# Minibinder design against cyclic pyranopterin monophosphate synthase

The target was a bacterial cyclic pyranopterin monophosphate synthase, an enzyme of molybdenum cofactor biosynthesis. Its site comprised three helical stretches and a polar loop, with hydrophobic side chains lying among charged ones.

Target sequence: MSKLSHFDQDGQAHMVSVSDKADSHRKAIAGGTIHMLPDTLALIQQGNSKKGDVLGVARIAAIQAAKRCADLIPLCHPIALSHVSVDFAMDTKLNCIHCSVTVECTGKTGVEMEALTATSVALLTIYDMCKAVDRGMTISDIGLQEKLGGKSGHWKAKK

Starting design, a helical minibinder of 82 residues: MPSYFDALADLISKSEGGSEEARRAAVERLRRLGEKLEALSRDDDPEVREEANALSDKIFRYAEVLARVPSVEEFAEYVRRN

Folding the sequences together gives this model.
Amino acid sequence: MSKLSHFDQDGQAHMVSVSDKADSHRKAIAGGTIHMLPDTLALIQQGNSKKGDVLGVARIAAIQAAKRCADLIPLCHPIALSHVSVDFAMDTKLNCIHCSVTVECTGKTGVEMEALTATSVALLTIYDMCKAVDRGMTISDIGLQEKLGGKSGHWKAKK
Amino acid sequence: MPSYFDALADLISKSEGGSEEARRAAVERLRRLGEKLEALSRDDDPEVREEANALSDKIFRYAEVLARVPSVEEFAEYVRRN
């Protein structure tokens, strides 16, 4: 643990013990979009479970990706996540699926990369499962939407 | 009601080079997916366990039907009924 010098108003140094950062609640929301043919979207919509066959598998893959982010992204540290949720919204006007991943933890570092990685893997899983009927699907607009906590505080992407 | 399995049946029936080879490959792919999901049924998160269990059971059931039925058309009929 490094010690920081602190100067009073007269410029005299005094030694201040550097305490570890206190844990804080951290939250990040990332999103992204996969575009497809109308028939492909209809196929995904009509898988009749509450969670859908395709979207259910994608949700599980995303949660696993969030937990394994440090295994994949070399500069990430392992983080114990307290919450991962994955939401999908289908847009029949634009023939796409929007994915939104929320990740939370209590800790000393943010969870932006966990949310981004989970979002990416969710969309890749949709692509992999449906590529036989629609190889032309494209993924776009993967990005951080919002973060809370830590030294930098609240951040929200411009809409 | 069409689903991922309906689309799979259609793809197999339209396969160039032989529907039996496409069917066997689809069975193998479904079995692999089921195995991956089954491994995740031991996840620490109970919501992941419950969802992974439900999905793996369904995937294995449909893979078994696809492997056993005399034709892809009979698989498609099974999917529509279930």

All structures and binding effects described here were inferred by computation, and none was observed experimentally. Each variant was made from the best design so far, called the working design, and compared with it. Changes always refer to binder residues.

## Glu47Asp

Glu47Asp scored level with the starting design and was not kept. Neither acid held a steady target contact from this position in helix 3, which may explain why shortening it mattered little.

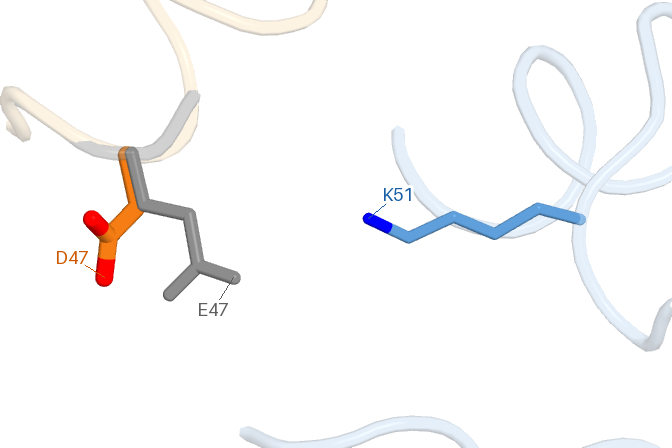
Glu47Asp near target Lys51, with the old side chain in gray, the new one in orange and target residues in blue. Throughout, dashed lines are the polar contacts of just the one model drawn; the discussion ignores those that don't recur across predictions.

## Val48Ile

Val48Ile made no appreciable difference and was set aside. In helix 3, valine packed against target Ile63, and isoleucine reached Gln64 as well. Either branched hydrophobic residue appeared to serve.

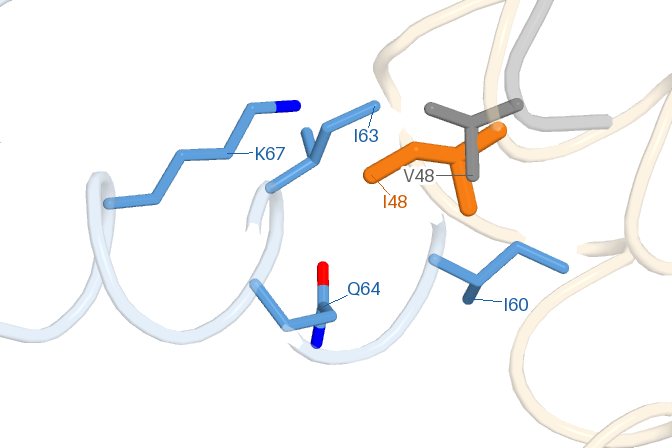
Val48Ile with target Ile60, Ile63, Gln64 and Lys67.

## Leu33Ala

Leu33Ala also tied with the starting design, which stayed in place. This helix 2 leucine only grazed target Val57 and Met129, so alanine had little to lose. Binder Leu37 meanwhile settled against target Ile60.

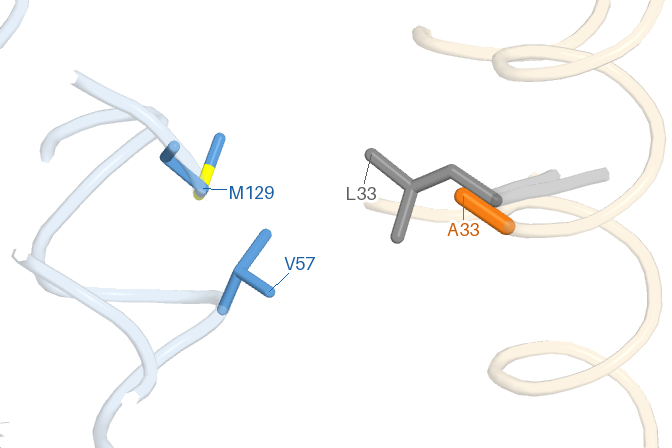
Leu33Ala with target Val57 and Met129.

## Tyr4Leu

Tyr4Leu scored below the starting design. The tyrosine, in helix 1, had rested on target Val54 and Met129, whereas the leucine variant could not be placed reliably. This hydrophobic patch may need the reach and broad face of a ring.

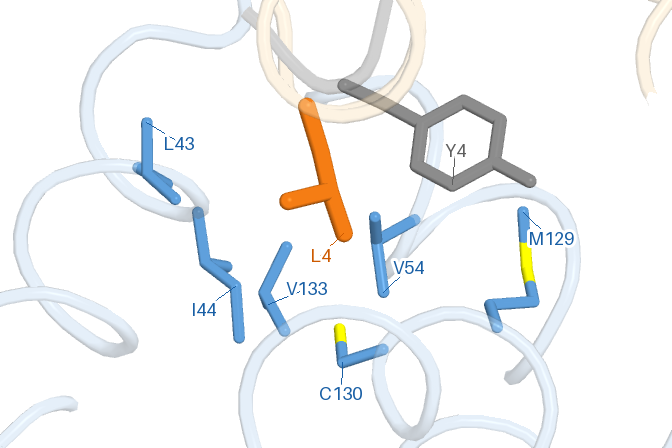
Tyr4Leu among target Leu43, Val54, Met129 and neighboring residues.

## Glu51Trp

With Glu51Trp, predicted binding was essentially unchanged, and the variant was dropped. The helix 3 glutamate had formed a salt bridge with target Arg59 and packed on Ile60. Tryptophan lay across target Lys51, Gly56, Arg59 and Ile60, its wider packing perhaps just offsetting the lost charge pair.

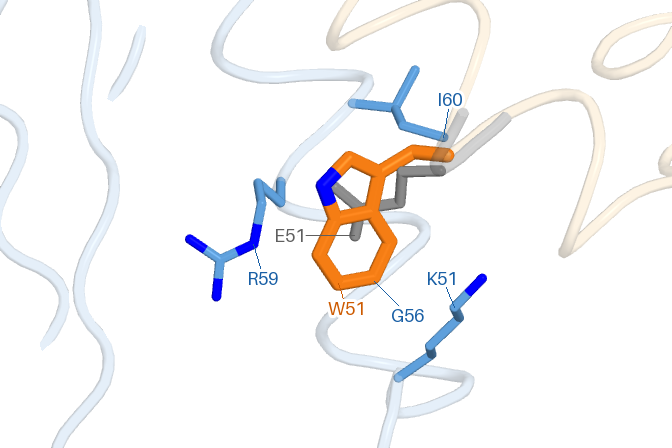
Glu51Trp with target Lys51, Gly56, Arg59 and Ile60.

## Arg29Leu

Arg29Leu scored far below the starting design. From helix 2, arginine had made a salt bridge with target Asp128 and a hydrogen bond to its backbone. A leucine side chain can do neither, and the variant had no dependable binding mode, suggesting that arginine helped anchor the binder.

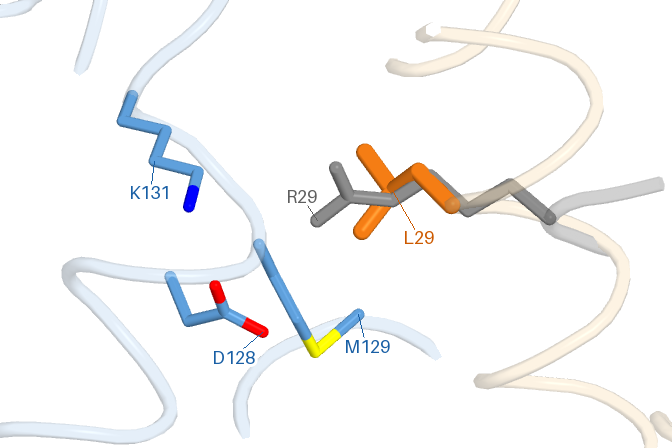
Arg29Leu with target Asp128, Met129 and Lys131.

## Ser3Asn

Ser3Asn scored above the starting design and became the working design. In the loop before helix 1, serine had only brushed target Leu43 and Gln46. Asparagine packed against Gln46, probably because its longer polar side chain better spanned the gap.

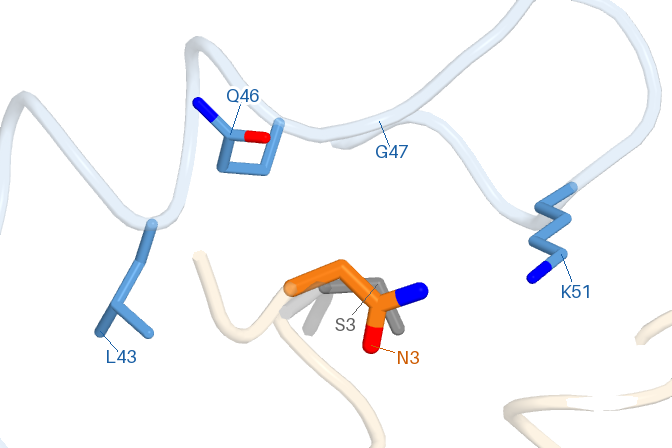
Ser3Asn with target Leu43, Gln46, Gly47 and Lys51.

## Asp45Asn/Arg80His

Together, Asp45Asn/Arg80His are expected to hurt binding, and they were discarded. Asp45, in the loop before helix 3, had formed a salt bridge with target Lys67, while neutral asparagine held no steady contact. Position 80, in helix 4, engaged the target in neither form. Binder Met1 and Asn3 also lost their packing on target Ala42 and Gln46, respectively. The missing salt bridge was a plausible cause, but neither change was tested alone.

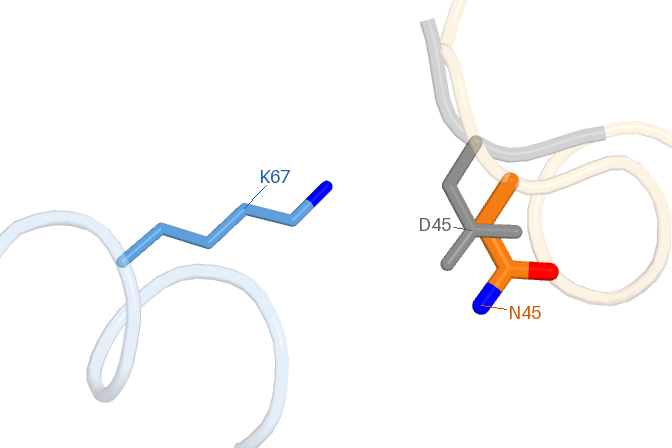
Asp45Asn with target Lys67.

## Phe60Leu

Phe60Leu scored above the working design and was carried forward alongside Ser3Asn. Neither side chain at this helix 3 position steadily touched the target, so direct contacts did not explain the gain. Binder Leu37 picked up packing on target Ile60 while binder Met1 left target Ala42, possibly reflecting a small shift of the helices.

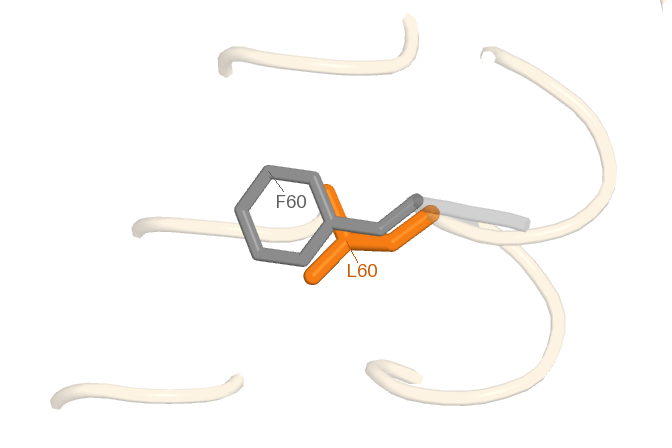
Phe60Leu, with no target residue close enough to draw.

## Tyr62Val

The Tyr62Val variant fell far below the working design. Tyrosine, in helix 3, had hydrogen-bonded to Asn48 in the target loop; valine, short and nonpolar, made no lasting contact. The interface also rearranged: binder Met1 and Asn3 left target Gln46, and binder Leu11 moved from target Ala132 to Leu43. The damage may therefore have extended beyond the hydrogen bond.

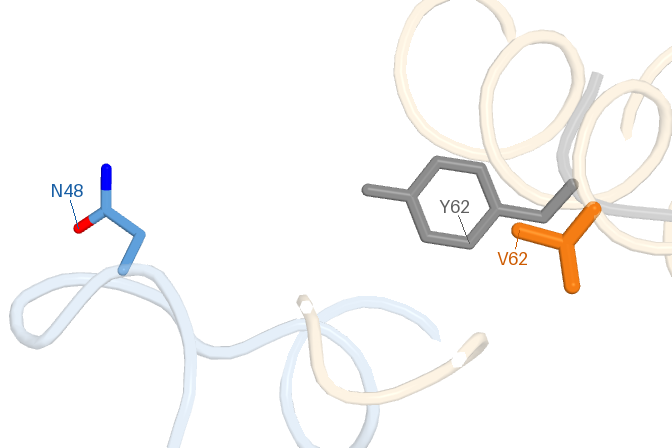
Tyr62Val with target Asn48.

## Pro2Lys/Asp57Ala

Pro2Lys/Asp57Ala scored about even with the working design and was not adopted. In the N-terminal loop, lysine skimmed target Ala42, Leu43 and Gln46 just as proline had. Position 57, in helix 3, had no steady target contact either way. Binder Tyr4 and Glu51 lost some interactions, at no evident net cost.

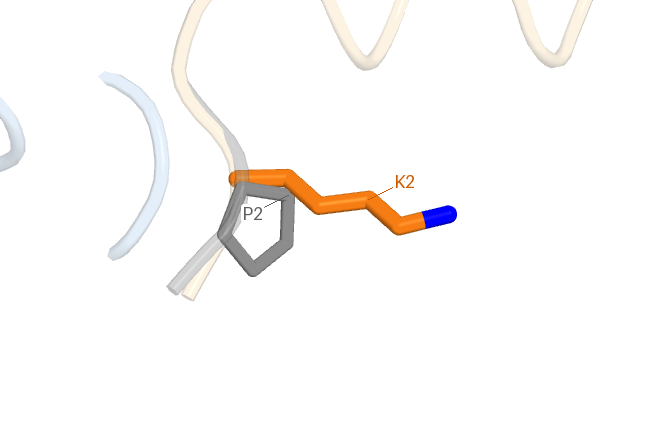
Pro2Lys, with no target residue near enough to be shown.

## Met1Gln/Ala52Ser

No real shift followed Met1Gln/Ala52Ser, so the working design stood. Glutamine at the N-terminus packed on target Gln46 as methionine had, and serine in helix 3 kept alanine's glancing contact with target Ile60. Both roughly preserved side-chain size, which may be why they were tolerated.

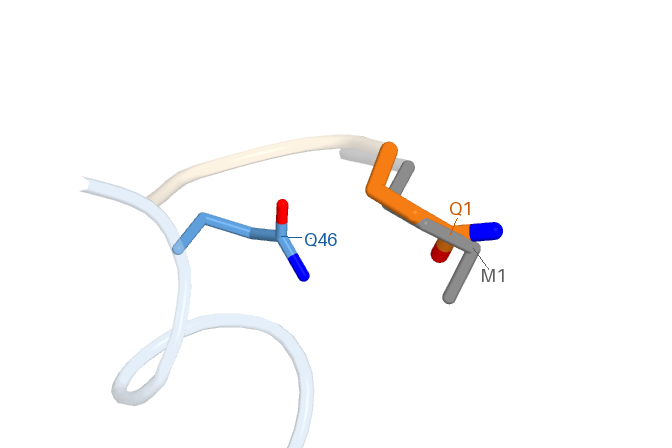
Met1Gln with target Gln46.

## Pro2Phe

Pro2Phe is expected to hurt binding severely. Proline had lightly touched target Ala42, Leu43 and Gln46, while phenylalanine grazed only Leu43. Binder Met1 lost target Gln46, binder Phe5 lost target Asp53, and binder Glu51 lost its salt bridge to target Lys51. Since lysine had been tolerated here, the bulky ring seemed a likelier cause than removal of proline.

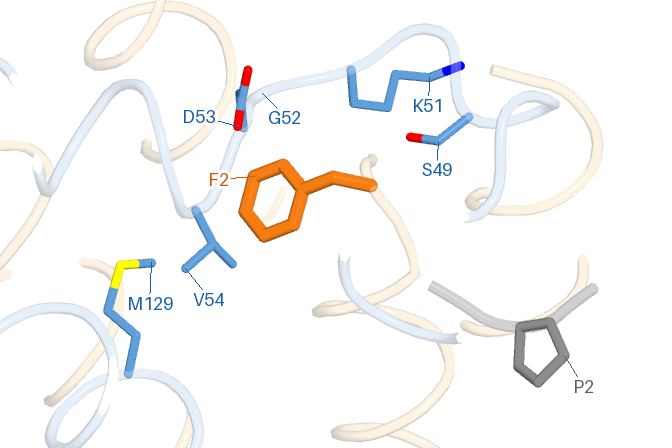
Pro2Phe, with the old binder laid onto the new pose, near target Ser49, Lys51, Asp53, Val54 and Met129.

## Leu55Lys

Leu55Lys scored below the working design. From helix 3, leucine had covered target Gly56 and Val57; lysine retained only Gly56, and binder Asp43 lost its hydrogen bond to target Gln64. A charged side chain probably suited this nonpolar surface poorly.

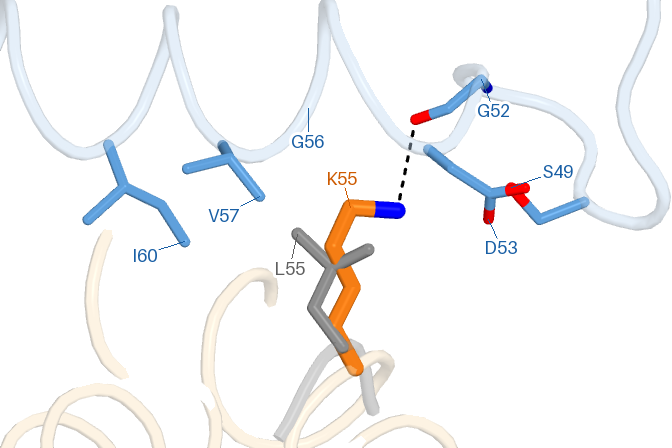
Leu55Lys with target Asp53, Gly56, Val57, Ile60 and nearby loop residues.

## Pro2Lys/Glu51Leu

Pro2Lys/Glu51Leu scored far above the working design and replaced it. Lys2 kept proline's faint contacts. Binder Glu51 had formed salt bridges with target Lys51 and Arg59 and packed on Ile60; leucine instead packed against all of these and Gly56. Binder Lys58 gained hydrogen bonds to target Asn48 and Ser49, while binder Asp43 lost its bond to target Gln64.

The long hydrocarbon stems of lysine and arginine can support a leucine, which may have helped. However, neither change was isolated, and tryptophan had reached the same residues in an earlier design without benefit, so wider packing alone did not explain the gain.

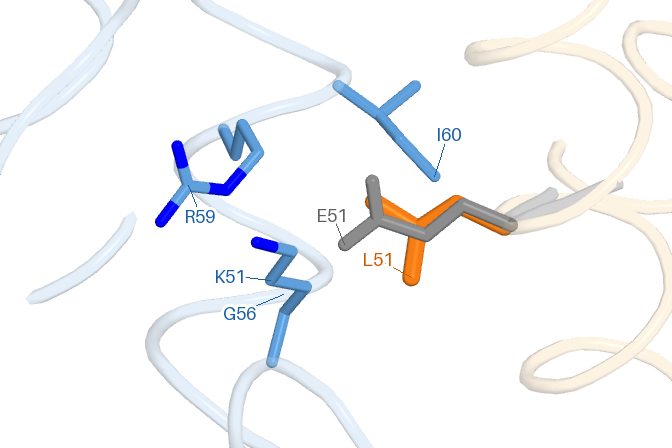
Glu51Leu with target Lys51, Gly56, Arg59 and Ile60.

## Ala52Leu

Ala52Leu dropped far below the new working design. Alanine in helix 3 had just reached target Ile60, and with leucine no trustworthy complex was predicted. Given the earlier tolerance of serine, there was probably room for only a small side chain.

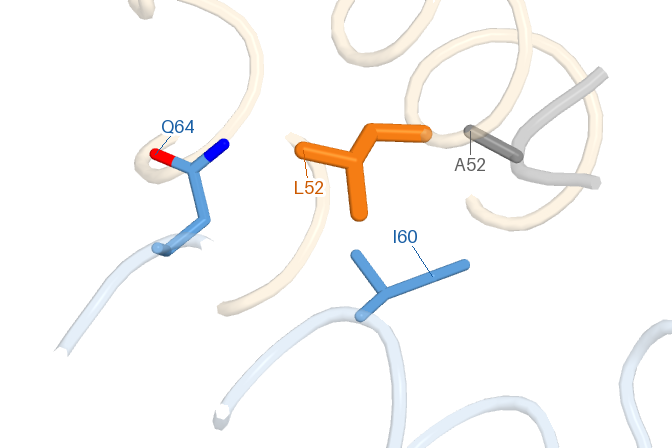
Ala52Leu with target Ile60 and Gln64.

## Leu33Ala in the later design

This time Leu33Ala scored below the working design. Leu33 now packed properly against target Val57, and alanine gave up that contact. A change that had been neutral at the start apparently became costly once the leucine was engaged.

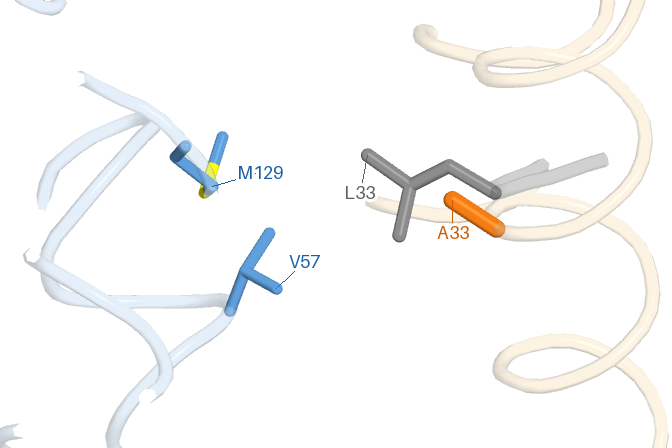
Leu33Ala in the later design, with target Val57 and Met129.

## Phe5Ser/Leu37Asp

Phe5Ser/Leu37Asp is expected to hurt binding greatly. Phe5 in helix 1 had packed on target Asp53, and Leu37 in helix 2 on target Ile60. The variant's placement on the target was uncertain. Losing the ring or putting a charge beside isoleucine could each have contributed, and their effects could not be separated.

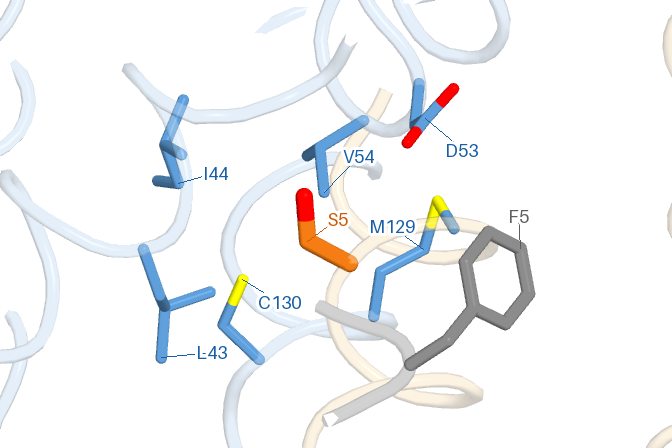
Phe5Ser, with the variant laid onto the earlier design's pose, near target Leu43, Asp53, Val54 and Met129.

## The final design

The best design carried Pro2Lys/Ser3Asn/Glu51Leu/Phe60Leu. It scored far above the starting design, and its interface was predicted with confidence.

Final sequence: MKNYFDALADLISKSEGGSEEARRAAVERLRRLGEKLEALSRDDDPEVRELANALSDKILRYAEVLARVPSVEEFAEYVRRN

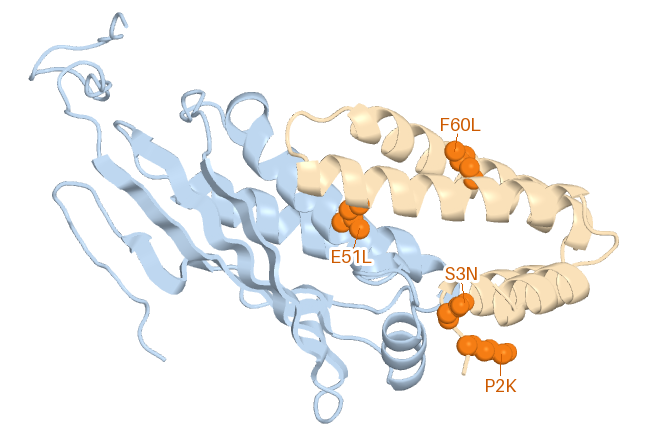
The final complex, with the target in pale blue, the binder in pale orange and side chains that differ from the start as orange spheres.

## What the target wants from a binder

The predictions favored hydrophobic cover along the target's helices. Binder Tyr4 supplied an aromatic ring against target Leu43, Val54 and Met129, with binder Leu11 on target Ala132 and Val133. Binder leucines 33, 37, 51 and 55 covered the face around target Gly56, Val57 and Ile60, although the gain with Leu51 came only in company with Lys2. Valine or isoleucine at binder position 48 suited target Ile63.

Around that core, the models favored matched polar partners: binder Arg29 for target Asp128, binder Asp43 and possibly Asp45 for target Lys67, binder Asn3 for target Gln46, and binder Lys58 for target Asn48, Ser49 and Asp53. They also preferred tyrosine to valine at binder position 62 and, away from the interface, leucine to phenylalanine at 60.

The predictions argued against leucine in place of binder Tyr4 or Arg29, a bulky ring at position 2, a large side chain at 52, lysine at 55, and the combination of Ser5 with Asp37. They also disfavored trimming Leu33 once it packed against the target.